Designing a minibinder against Shigella ZnuC

The target is ZnuC, the zinc import ATP-binding protein of Shigella dysenteriae serotype 1.

Target sequence: MTSLVSLENVSVSFGQRRVLSDVSLELKPGKILTLLGPNGAGKSTLVRVVLGLVTPDEGVIKRNGKLRIGYVPQKLYLDTTLPLTVKRFLRLRPGTHKEDILPALKRVQAGHLINAPMQKLSGGETQRVLLARALLNRPQLLVLDEPTQGVDVNGQVALYDLIDQLRRELDCGVLMVSHDLHLVMAKTDEVLCLNHHICCSGTPEVVSLHPEFISMFGPRGAEQLGIYRHHHNHRHDLQGRIVLRRGNDRS

Starting minibinder: DEEEEFKRFLRRFLRYLLRNGDEDVREVAQYFLDKLNDKGYKLSFETFFAILYLFDEDFREFLEEENQ

Predicted starting complex, target first:
């Protein structure tokens, strides 16, 4: 399976502050890689490196050909007076034909929003519209920066299901930054824990047992990410019934 | 100063959009250009990001032309 993007020992500093240190990762067609980490861990910088917006000070970036990337930012601030409907927002992309707008919106269940001002959308509606924009150029890679931020729980589930469906239909890779550990477990192929460097990586199940992950997110986070693995009431010191894992961490 | 140099760069980009864009691009670009030209306007990171995000493909082309 050929990588869409490969980072090899990438480091980034801003002035004297090292933000990323020896970071390696691969993004592959049809696979979801989720980036976890505390605030200030370098997640946004890593996303910008993948997008080509930040050039690393050290290391190598390899991209497969003319990679088409769809990007959904964590937040898009738009002045209340900006005359920007959903339709116009989507038409701003070069090469977008008028006939592509409504189908793209319908694909993300937002067709009814086509004439709405961008500033009047709910959090969930906004994320669906941003996703529609990201899909217009038929991306090989989706980069999603906290795509459920400001979305209620039911909307978060629906949005993750939609992302999973879209990556399968398009066979596109996904780089996702998220703090919603429960939904990460259900949908992601690989997790990277970042704190300026890669602290741990692997499947959600493997990462949930890793001491670095537990230190970073606490036992509750590990419980949300880990698989409840018993079919016979067997429990590990980290695992077991969701309620019990807190007892294991009270030392 | 650094902010004013940055504003001058953005004005060049917005004028590029006015020359090369369709009606929708031009209207949005004009909105931002008018804002940057208001006396006392302070450019936020949020506005800068919004401009680059909304016009990301055009920005790449603009940079290629500026580097010639």

Every structure and outcome here is a computed prediction, and no affinity has been measured.

We begin with D24Q, V25M and V28L in the binder's second helix, and predicted affinity is much lower. Originally, D24 forms salt bridges with the target's R88 and R91, while both valines rest against its L92. Losing the charge and enlarging the valines may spoil that fit, but the new complex cannot be modelled reliably. The starting sequence remains our working design.

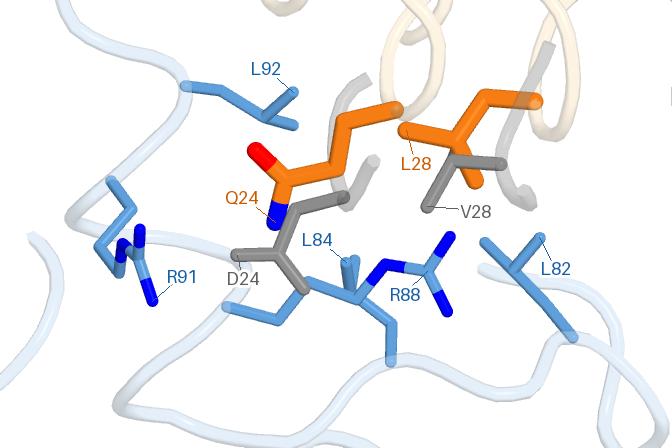
V28L and D24Q near the target's R88, R91 and L92, with old side chains gray, new ones orange and target residues blue. These views use one predicted model apiece and draw its polar contacts as dashes; the text counts only contacts that most of the models share.

Next come V28M, F49W, D56N and E57F, which are predicted to weaken binding greatly. In the third helix, W49 trades the target's P73 and L76 for R48 and L53. The binder also loses the salt bridges from D56 to R133, E57 to R93 and D24 to R88. M28 reaches the target's L82, apparently poor compensation for so much lost charge pairing.

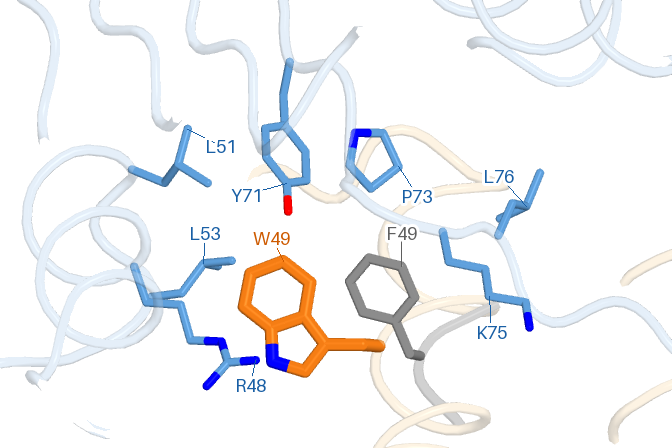
F49W among the target's R48, L53, Y71, P73 and L76.

The third design, with L10A, Y31W, N37S and E46Q, is predicted to be harmless. W31 gives up tyrosine's hydrogen bonds to the target's D79 and T81 but lies against both, along with L82 and P83, so a broad ring may be enough here. Q46 still meets the target's Y77, and positions 10 and 37 make no lasting contact. With no gain, we keep the starting sequence.

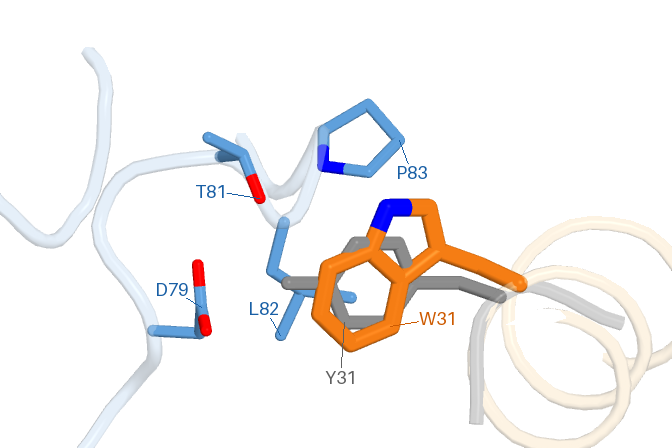
Y31W beside the target's D79, T81, L82 and P83.

With D22M, Y31M, K35R and D58R, predicted affinity drops sharply. R35 preserves the salt bridge to the target's D79, R58 meets P94, and M22 loses a faint contact with R91. M31 retains only L82 and P83, while the binder's D24 and V28 lose their close fit against R88. Removing the ring at 31 is a plausible cause, though it is not tested alone.

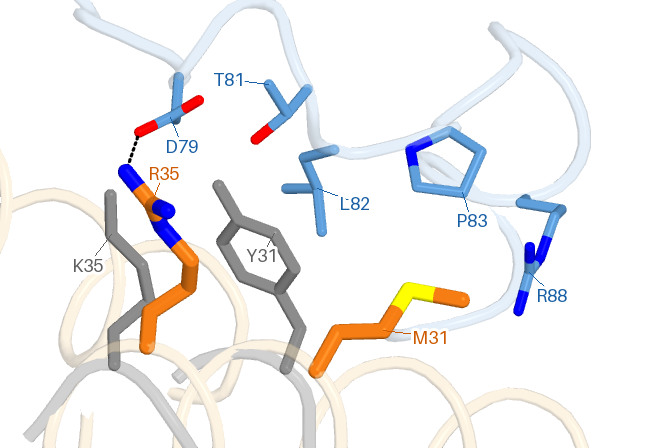
Y31M and K35R near the target's D79, T81, L82 and P83.

The combination D22L, D24Q, Y53M and D58F is predicted to be very harmful. The binder's Y53 sits among the target's Y71, P73, L76, F89, L130 and R133. Methionine keeps the backbone hydrogen bond to R133 but lies against only Y71 and P73, probably underfilling this largely hydrophobic pocket. Q24 also replaces its salt bridges with a hydrogen bond to R88. L22 makes no lasting contact, and F58 meets the target's P94.

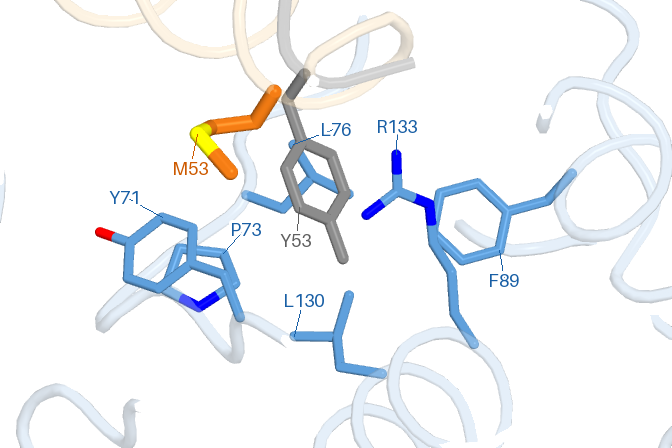
Y53M amid the target's Y71, P73, L76, F89, L130 and R133.

Now take V25T, V28S, F32L and L54M, for which predicted affinity is far lower. The original residues cover a hydrophobic patch formed by the target's L82, F89 and L92. Making the valines polar and removing a ring could undermine that cover, but there is no dependable model of the new interface to check.

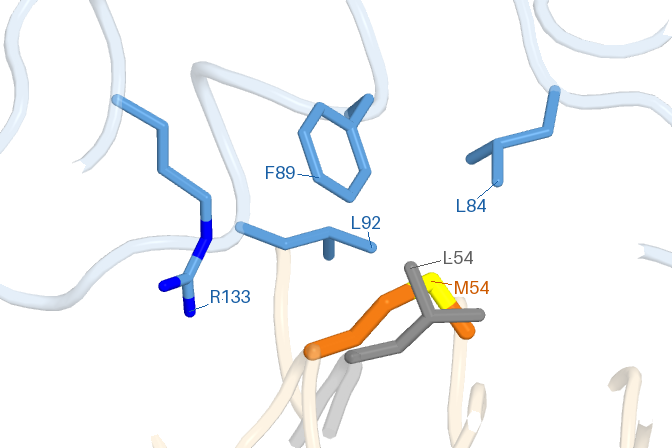
L54M near the target's L84, F89, L92 and R133.

Together, F9K, E27I, Y31W and E57D are predicted to weaken binding. I27 touches the target's P83 and R88 but cannot form glutamate's salt bridge, while W31 covers its usual patch. The shorter D57 loses the bridge to R93, and the binder's D56 loses its bridge to R133. Those losses may matter, as might K9, which replaces a hydrophobic residue away from the interface and could disturb the fold.

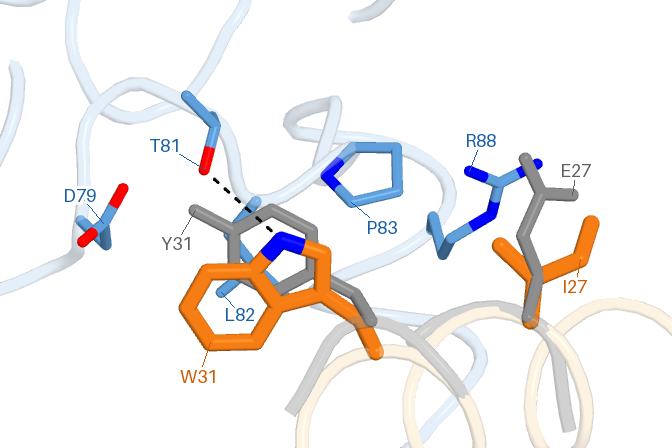
Y31W and E27I beside the target's D79, T81, L82, P83 and R88.

Design eight carries Y31W, F49W, E57D and E65A, and predicted affinity is about the same. This time D57 keeps the salt bridge to the target's R93, so the shorter acid can reach. W31 again covers D79 and T81 through P83, W49 shifts to the target's R48 and L53, and A65 makes no lasting contact. The binder's Y53 loses its hydrogen bond to the Y71 backbone without evident net cost. We stay with the starting sequence.

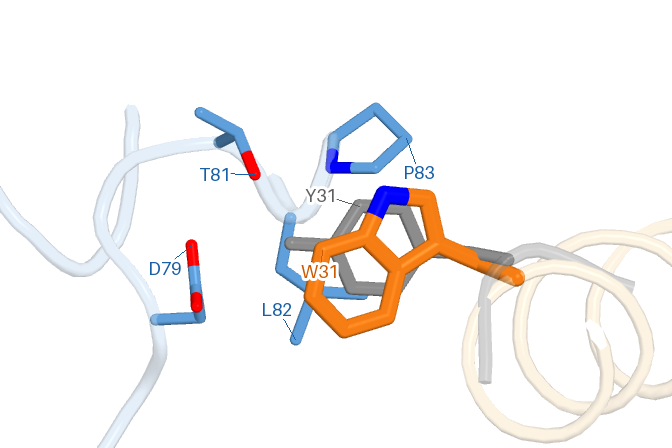
Y31W next to the target's D79, T81, L82 and P83.

The substitutions F32Y, F49W and F59Y are predicted to strengthen binding, and this becomes the working design. Y32 stays against the target's L82. W49 leaves Y71, P73 and L76 for the target's R48, L53 and V54, and Y59 gains a contact with that same L53. The two rings may work together on this patch, since F49W brought no overall gain in earlier combinations.

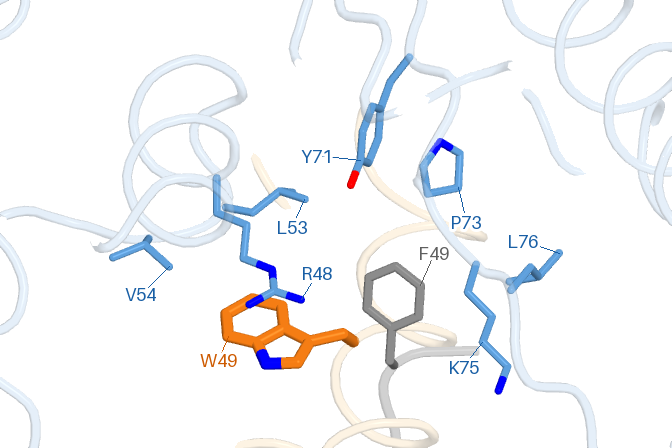
F49W among the target's R48, L53, V54, Y71 and P73.

On that background we add E2Q, R60L and L63F, and predicted affinity is lower. Position 2 makes no lasting contact, and the replacements at 60 and 63 lose light contacts around the target's G52. Elsewhere, the binder's K35 regains its bridge to D79, but D56 and E57 lose theirs to R133 and R93. The third helix may be sitting differently, though the local contacts do not explain why.

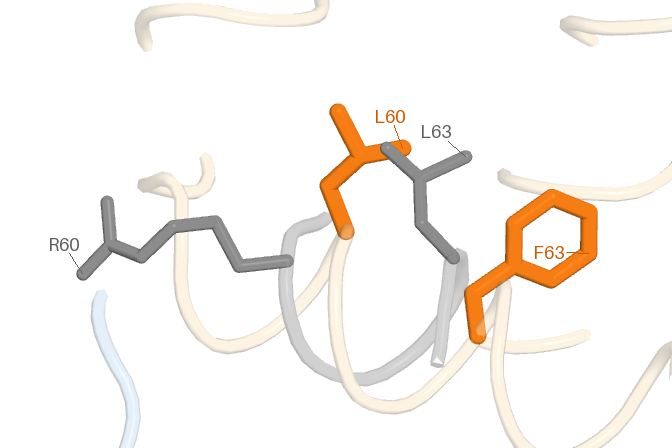
R60L and L63F, with the old binder overlaid on the new pose and no target residue near enough to draw.

D24Q, L52N and L63M are predicted to be harmful. Q24 hydrogen bonds to the target's R88 and touches R91, but forms no salt bridge. N52 only grazes the target's L53, M63 makes no lasting contact, and the binder's W49 slips from R48 toward P73. Each design containing D24Q has lower predicted affinity, which suggests the charge matters, although other substitutions always accompany it.

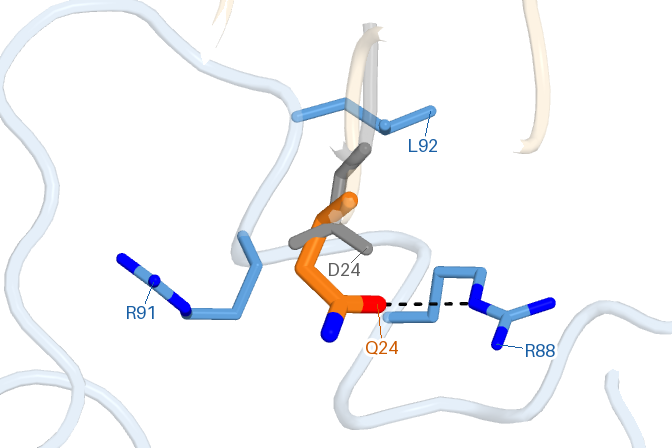
D24Q near the target's R88, R91 and L92.

For D22F, D24E, Y53W and E57W, predicted affinity is much lower. W53 keeps tyrosine's pocket contacts and hydrogen bonds to the target's Y71 backbone, so no lost contact implicates it. E24 bridges to R91 but no longer R88, F22 makes no lasting contact, and W57 loses both the salt bridge to R93 and a hydrogen bond to N137. These polar losses are the more visible explanation.

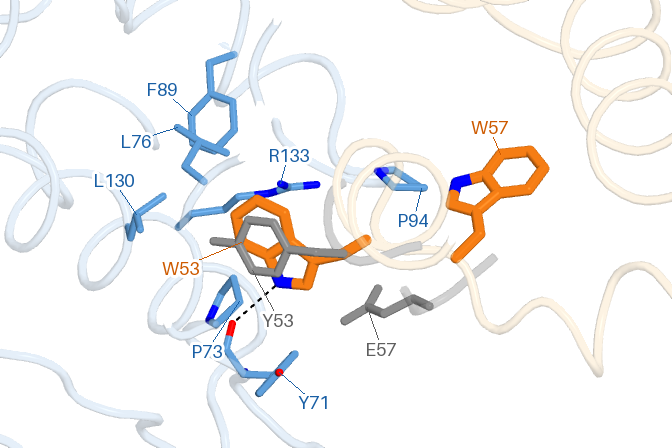
Y53W and E57W near the target's Y71, L76, F89, P94 and R133.

We turn to Y31F, K35P, L54H and R60L, predicted to weaken binding severely. Phenylalanine lacks the hydroxyl that bonds to the target's D79 and T81, proline can disrupt the second helix, and histidine puts a polar ring where leucine met the target's F89 and L92. The modelled complex is too uncertain to separate these possibilities.

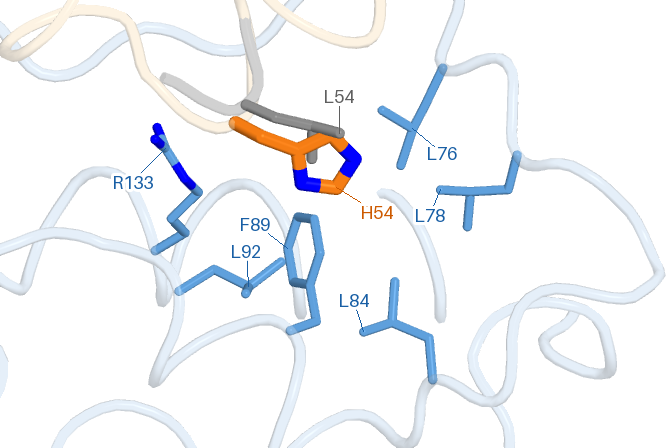
L54H near the target's L76, L78, F89, L92 and R133.

The set E27I, Y31W, T47I and A50T is predicted to be helpful, and it becomes the working design. I27 exchanges a salt bridge for nonpolar contact with the target's R88, and W31 covers D79, T81, L82 and P83 without tyrosine's hydrogen bonds. I47 only brushes Y77, but T50 gains a hydrogen bond to that target residue's backbone. The binder's V28 also regains R88, and D24 settles against R91. T50 is an appealing explanation, since E27I and Y31W also appear in the weaker-predicted seventh design, but nothing isolates it.

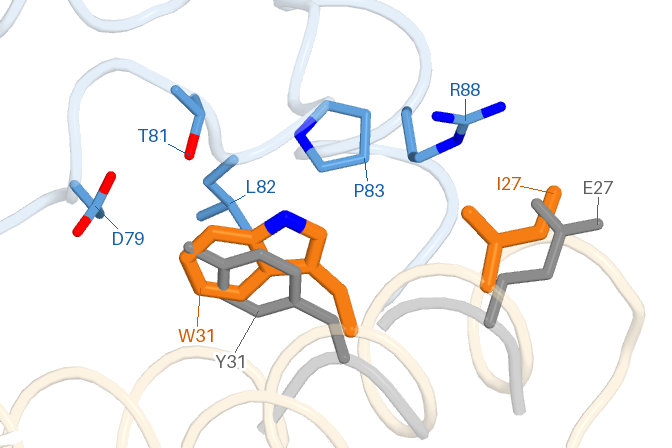
Y31W and E27I against the target's D79, T81, L82, P83 and R88.

With R15K, D56S and E57D, predicted affinity is essentially unchanged. K15 makes no lasting contact. S56 loses the salt bridge to the target's R133, while D57 keeps the one to R93 but loses the hydrogen bond to N137. Both lost interactions therefore seem dispensable here. The working design stays as it is.

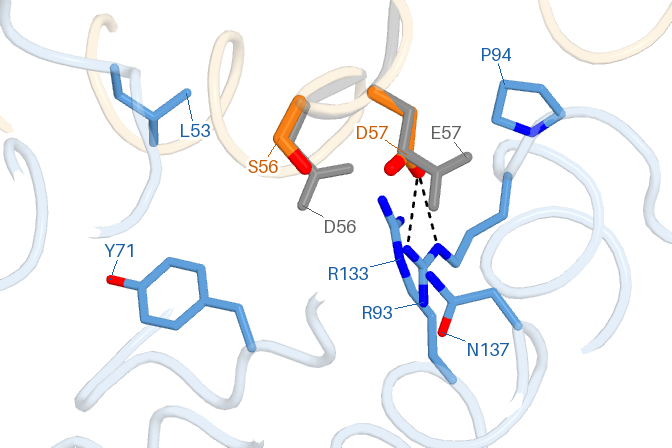
E57D and D56S near the target's R93, P94, R133 and N137.

The best design overall is the fourteenth, which carries E27I, Y31W, F32Y, T47I, F49W, A50T and F59Y and has higher predicted affinity than the start.

Final minibinder: DEEEEFKRFLRRFLRYLLRNGDEDVRIVAQWYLDKLNDKGYKLSFEIFWTILYLFDEDYREFLEEENQ

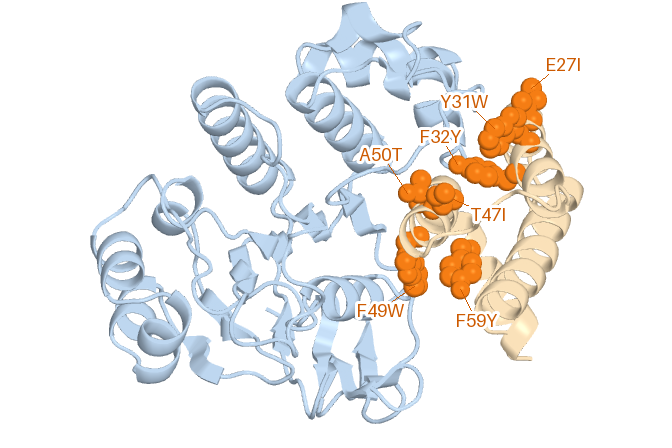
The whole final complex, with the target pale blue, the binder pale orange and side chains that differ from the start as orange spheres.

So what does ZnuC want? With substitutions always made in groups, the lessons are inferences. The predictions favor a hydrophobic center: tyrosine at binder position 53 in the pocket around the target's L76, F89 and L130, leucine at 54 against F89 and L92, and valines at 25 and 28 against L92. They favor aromatic rings at 31 and 32 by the target's L82, and at 49 and 59 around its R48, L53 and V54. Threonine at 50 can hydrogen bond to the target's Y77 backbone.

At the edges, the predictions favor aspartate at binder position 24 for the target's R88 and R91, and either acid at 57 for R93, while the acids at 27 and 56 appear replaceable. They disfavor combinations that neutralize 24, put a bulky ring at 57, swap the rings at 31 or 53 for methionine, alter the valines, or bring proline into the second helix and histidine into the hydrophobic center.